# Editing a minibinder against a DUF427 domain-containing protein

Target, a DUF427 domain-containing protein from Rhodobacterales: MSDHITIRKAPGKWSVRSGGAILGESSDALELSEGDLPPVIYFPRADIAMAFLDRSDKTTHCPHKGDASYYSIVNRSSVTKDAVWSYEDPLPAMERIKGYLAFVLSDSVKVEQI

Starting minibinder, 69 residues: GEVERLIREVQAMLDRGTLSQRRRRQFRILLAQLRAMGGEPGSPIVRRYLEKMIRELEEIKDAYYREQQ

The two are predicted to dock like this:
């Protein structure tokens, strides 16, 4: 069911890299599980090098979470467009992930437990 | 040049005895990025990346000084 969402502290320490460079590491990440979808790791904003993220015009809407804002990642010699999302004003049930950052995984963007 | 000045500034921050583990980690990550620059920016794209590093440095410093209050 798409309305079965759980949030828990992600076990251990997590990192995110883009273009080979570390953007952040956190022991306080959250794991969001939604139905049968793969879990998503949400990072506290304070543990991410936000200066490398440029807010974009992209938004999406989830009826269970609210409106997601997107950021692009500025790498040394490229930009990875719309690779980060955040629910900055989530619906009340999702307050726990307010302002956290999640990443669109790709060949250049990796999220790993370390 | 400016990259060298920034490296020295980050190293000075890392020498402070009052850094939390979080701030120390943030400065170490930034130092590695600055060292990987290899020199002053030679293109507008790399210059923009340096400007992001400068902003990140100021944000980490601001957080550190607020914690000292």

The site combines the target's helical residues Ala46, Asp47 and Met50 to Phe52 with a strand running from Ala21 to Ser26 and a loop from Val74 to Ser77. The target's Asp28, Asp47 and Asp54 supply negative charge, and its Arg76 positive charge. The binder meets this surface with helices 2 and 3.

The structures and binding effects described here, however plausible, are computed predictions rather than measurements. Each candidate makes one edit to the parent, the best design so far, and is compared with it.

## Val46 to Asp

The binder's Val46, in helix 3, only grazes the target's Arg76. With Asp here, the candidate scores above the parent and replaces it. The carboxylate forms a salt bridge with Arg76, so the gain probably comes from giving that positive charge a partner.

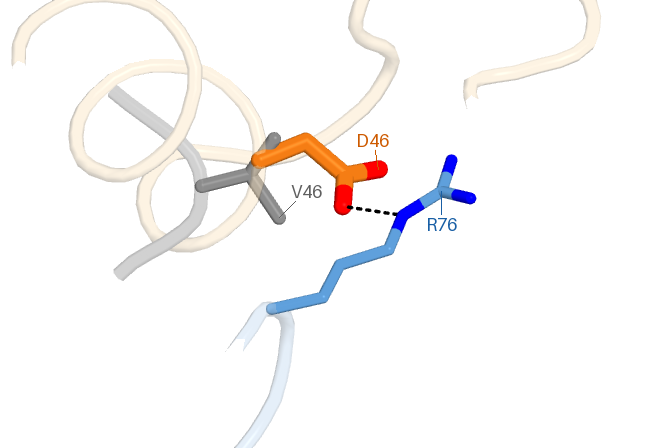
Val46 to Asp beside the target's Arg76, with the old side chain gray, the new one orange and target residues blue. Each close-up shows one of several predicted models, with close polar atoms joined by dashes; the text goes by what most predictions agree on, which may be fewer bonds.

## Glu59 to Arg

Farther along helix 3, Glu59 makes marginal contact with the target's Met50 and Ala51. The modelled interface improves greatly with Arg, and the edit is kept. Arg59 rests against Met50, and the binder's Glu56 gains a hydrogen bond to the Met50 backbone. Either these contacts or the removal of a negative charge near Glu56 and a partly acidic site could be responsible.

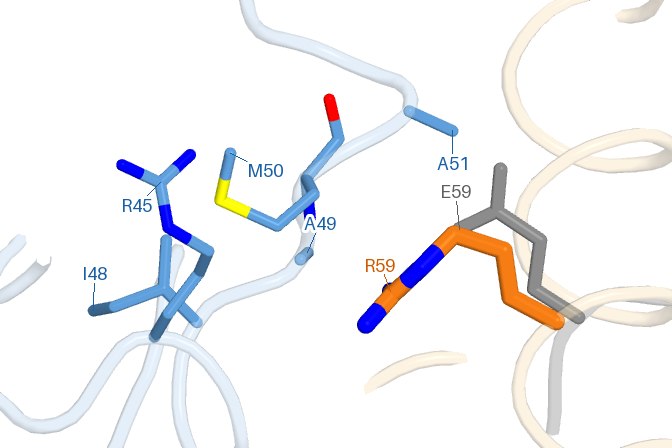
Glu59 to Arg, with the target's Ile48, Met50 and Ala51.

## Lys52 to Arg

Lys52 in helix 3 lies against the target's Phe52 and Val74 and forms a salt bridge with its Asp54. Arg is predicted to stabilize the complex and is carried forward. It preserves those contacts and adds a hydrogen bond to the backbone of the target's Ala51. The broad guanidinium group likely serves the acid and the backbone together more easily than an amine can.

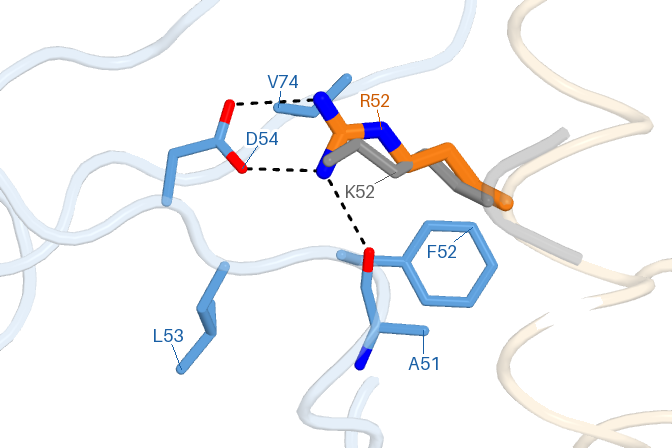
Lys52 to Arg among the target's Ala51, Phe52, Asp54 and Val74.

## Ile45 to Lys

Ile45 in helix 3 touches the target's Ser77. The Lys candidate scores about level with the parent, which stays. Lys makes the same contact, suggesting that it needs no branched hydrophobic side chain.

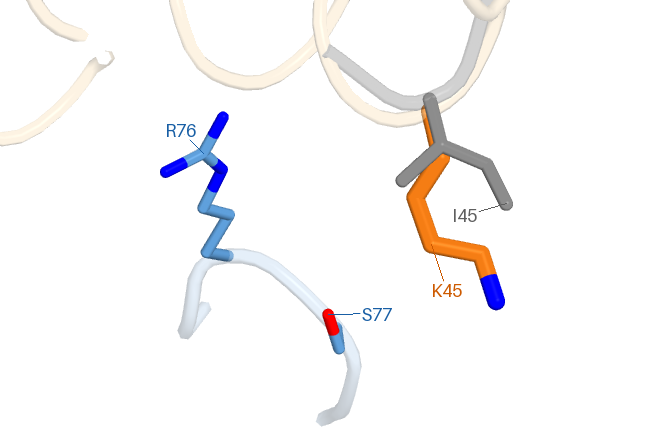
Ile45 to Lys near the target's Arg76 and Ser77.

## Tyr49 to Phe

Tyr49 in helix 3 nestles against the target's Phe52, Asn75 and Arg76, and Phe removes only its hydroxyl. The modelled interface deteriorates sharply, so Tyr stays. The ring keeps the same neighbours, although the binder's Ile45 loses touch with the target's Ser77. The contacts do not explain so large a loss; a polar role for the hydroxyl is one possibility.

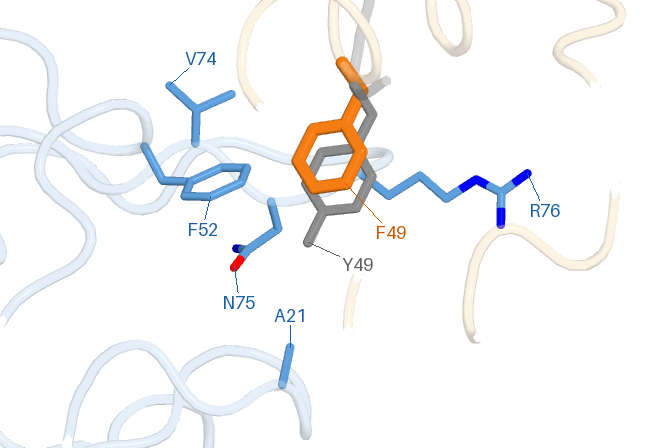
Tyr49 to Phe, with the target's Phe52, Asn75 and Arg76.

## Glu56 to Leu

Glu56 in helix 3 lies across the target's Ala49, Ala51 and Phe52 and hydrogen-bonds to the backbone of Met50 and Ala51. Leu scores far below the parent and is dropped. It only skims the surface, while the binder's Ala36, Ile45 and Arg59 also lose contacts. Leu cannot accept hydrogen bonds from backbone amides, which probably costs the helix an anchor.

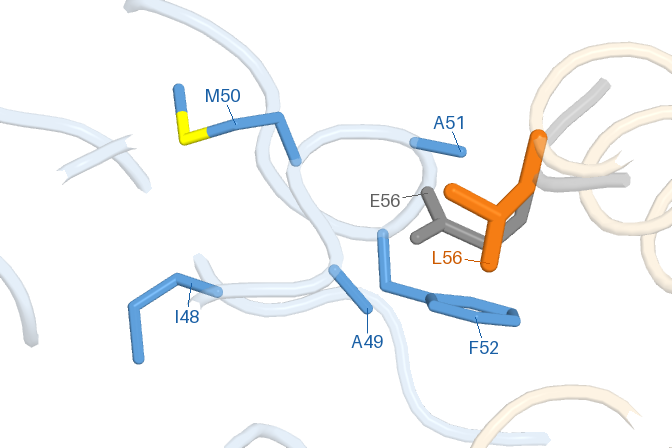
Glu56 to Leu beside the target's Ile48 to Phe52.

## Arg22 to Gln

In helix 2, Arg22 forms salt bridges with the target's Asp28 and Asp47 and leans on Ala46 and Asp47. Gln is predicted to destabilize the complex severely and is not kept. It makes only a hydrogen bond to Asp47, and the binder's Arg25 loses its own salt bridge there. This acidic patch appears to need a positive partner.

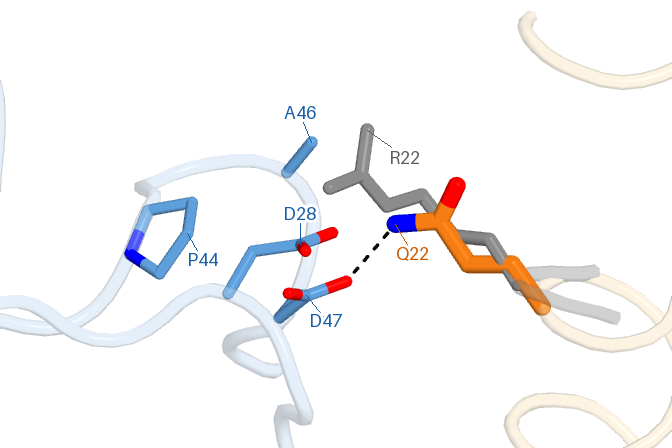
Arg22 to Gln, with the target's Asp28, Ala46 and Asp47.

## Glu56 to Arg

This edit reverses the charge of the binder residue that bonds to the target's Met50 and Ala51 backbone. The candidate scores far below the parent, and Glu remains. No reliable bound arrangement emerges, so new contacts cannot be read. A bulky hydrogen-bond donor presumably fits poorly where an acceptor sits.

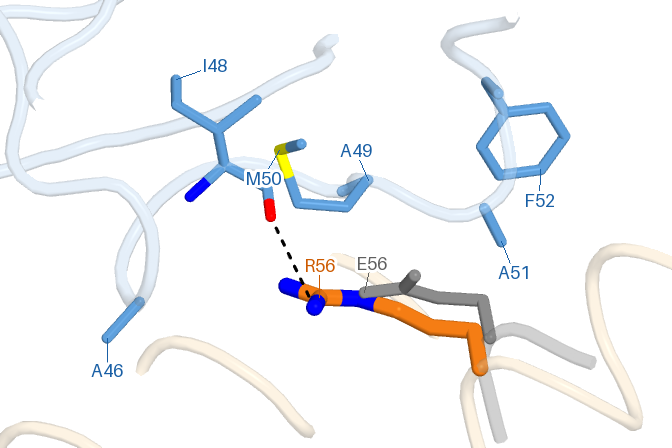
Glu56 to Arg, with the target's Met50, Ala51 and Phe52.

## Glu56 to Gly

Gly removes the binder side chain that spans the target's Ala49 to Phe52. The modelled interface deteriorates greatly, and the edit is discarded. Only a faint touch on the target's Ala51 survives here, and the binder's Ile29, Ile45 and Arg59 lose contacts too. The missing carboxylate is the likely cause, perhaps compounded by glycine's low helix propensity.

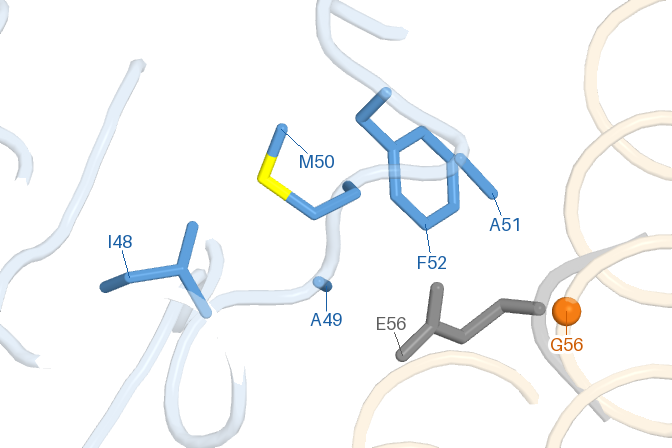
Glu56 to Gly alongside the target's Ile48 to Phe52.

## Met53 to Leu

Met53 in helix 3 sits against the target's Phe52. Leu leaves the predicted stability essentially unchanged, and the parent keeps Met. Leu reaches the same ring, so either hydrophobic side chain seems adequate.

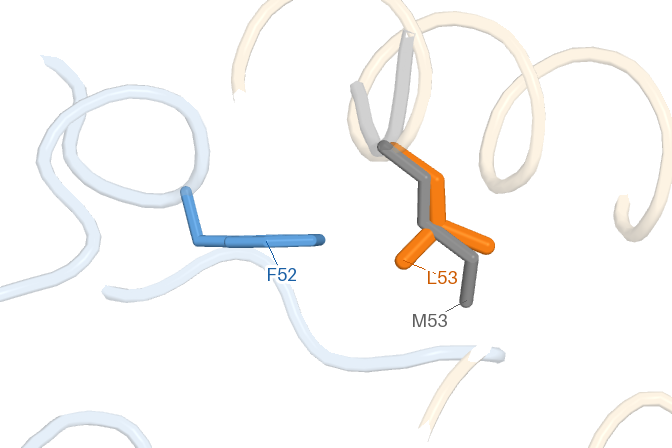
Met53 to Leu next to the target's Phe52.

## Tyr49 to Thr

Thr replaces the binder ring that contacts the target's Phe52, Asn75 and Arg76. This candidate scores far below the parent and is set aside. Its placement on the target is too uncertain to interpret, but a short, branched side chain probably cannot fill the ring's space or carry a hydroxyl as far.

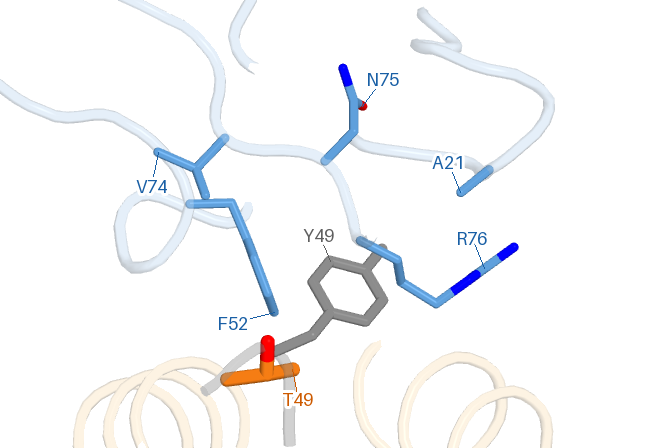
Tyr49 to Thr, with the target's Phe52 and Val74 to Arg76.

## Asp46 to Met

The binder's Asp46 pairs with the target's Arg76, and Met offers a longer, uncharged side chain. The edit is predicted to destabilize the complex greatly, so Asp stays. Met lies along Arg76, and the binder's Ile45 slips off the target's Ser77. Nonpolar contact apparently cannot replace the salt bridge.

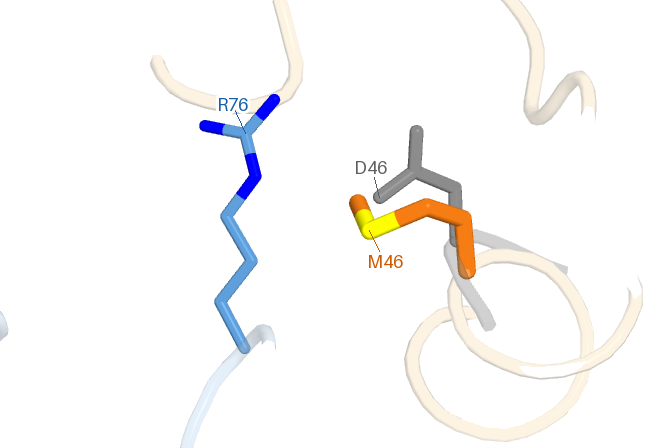
Asp46 to Met beside the target's Arg76.

## Asp46 to Asn

Asn keeps the shape of the binder's partner for the target's Arg76 but removes its charge. The modelled interface deteriorates steeply, and the parent stands. Asn merely brushes Arg76, and the binder's Met37 loses its backbone hydrogen bond to that residue. Taken with Val and Met, this points to negative charge as the requirement.

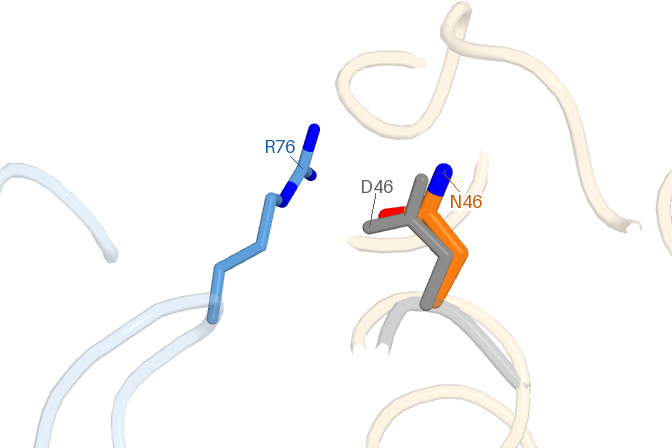
Asp46 to Asn, with the target's Arg76.

## Tyr49 to His

His puts a smaller, polar ring where the binder's Tyr49 meets the target's Phe52, Asn75 and Arg76. It scores far below the parent and is not retained. His still contacts Phe52 and Arg76 but misses Asn75, perhaps for lack of reach. That is unlikely to be the whole explanation, since Phe keeps the Asn75 contact and also fares badly.

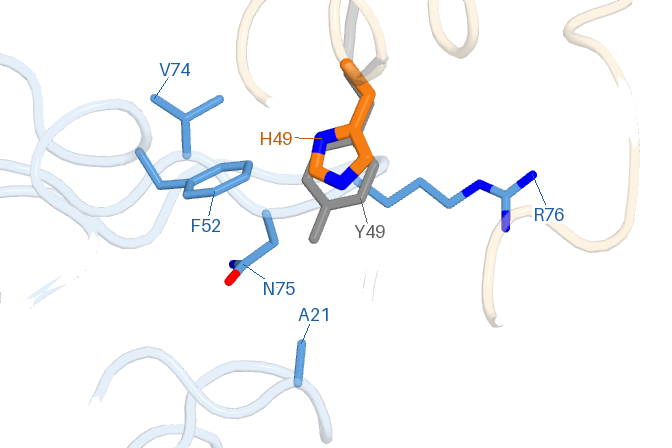
Tyr49 to His near the target's Phe52, Asn75 and Arg76.

## Gln33 to Arg

Gln33 in helix 2 hydrogen-bonds to the backbone of the target's Ile22 and touches its Phe52. With Arg the modelled interface improves, and this candidate becomes the parent. Arg makes the same contacts, while the binder's Ile45 loosens from the target's Ser77, so the contacts do not explain the gain. A charged donor may suit the backbone better, or interact favorably with the aromatic ring.

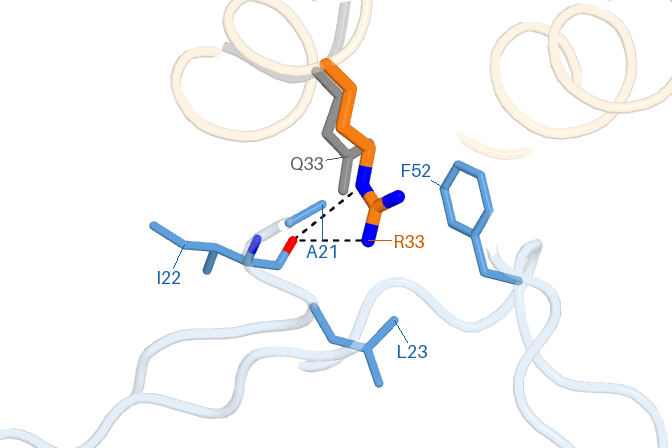
Gln33 to Arg, with the target's Ile22 and Phe52.

## Tyr49 to Asp

Here a small acid replaces the binder ring lying against the target's Phe52, Asn75 and Arg76. Asp is predicted to destabilize the complex severely, and Tyr is retained. The binder cannot be placed with confidence. Although Arg76 is nearby, losing the ring and putting a charge beside Phe52 probably outweigh any attraction.

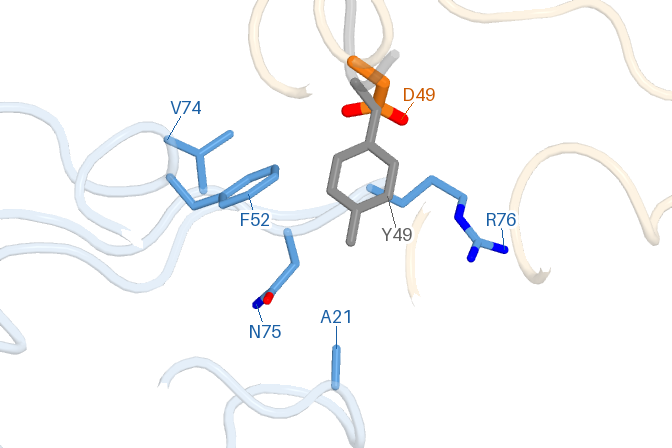
Tyr49 to Asp, with the target's Phe52, Asn75 and Arg76.

## Ile45 to Val

In this parent, Ile45 has only glancing contact with the target's Arg76 and Ser77. Val scores about the same and is not adopted. Its contact is just as light, consistent with a position that contributes little.

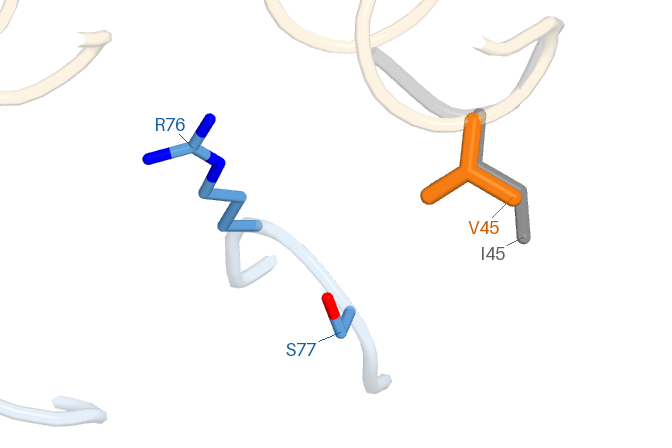
Ile45 to Val beside the target's Arg76 and Ser77.

## Arg59 to Ala

The binder's Arg59 now hydrogen-bonds to the backbone of the target's Ile48 and rests on its Met50. Trimmed to Ala, the candidate scores on a par with the parent, which keeps Arg. Ala makes no lasting contact, and the binder's Glu56 loses its bond to the Met50 backbone and its packing against the target's Ala51. These contacts seem dispensable, so the earlier gain here probably owes more to removing Glu than to adding Arg.

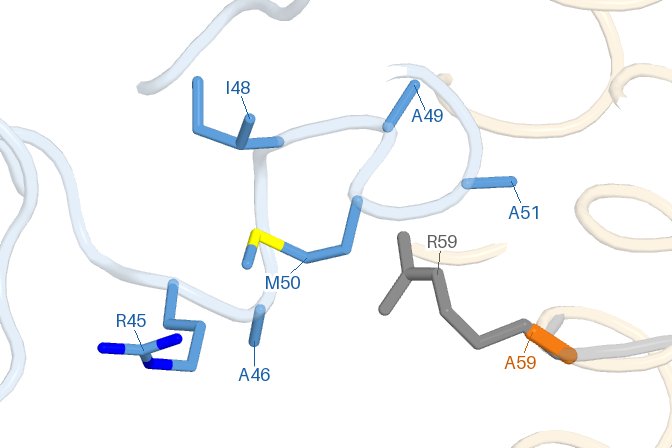
Arg59 to Ala, with the target's Ile48, Met50 and Ala51.

## The resulting design

The best design carries Val46 to Asp, Glu59 to Arg, Lys52 to Arg and Gln33 to Arg. It scores far above the start, and its interface is predicted with confidence.

Its sequence: GEVERLIREVQAMLDRGTLSQRRRRQFRILLARLRAMGGEPGSPIDRRYLERMIRELERIKDAYYREQQ

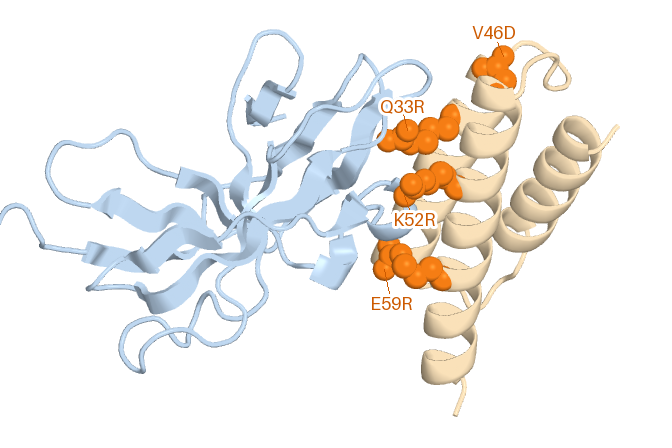
The whole final complex, with the target pale blue, the binder pale orange and side chains that differ from the start as orange spheres.

## What this target wants from a binder

The predictions favor a binder that surrounds the target's Phe52 and matches the charges and backbone groups around it. On helix 3, they call for Tyr49 against Phe52 and the neighbouring loop, Glu56 reaching the target's backbone at Ala51, and Asp46 opposite its Arg76. On helix 2, they favor Arg22 facing the target's Asp28 and Asp47. Arg is also preferred over Gln at binder position 33 and over Lys at 52, in each case combining a bond to the target's backbone with contact on Phe52.

Other binder positions are more forgiving: 45 accepts Ile, Lys or Val, 53 accepts Met or Leu, and 59 accepts Arg or Ala. The predictions argue against Glu at 59, against neutralizing 22 or 46, against removing the carboxylate at 56, and against replacing Tyr49, even with Phe.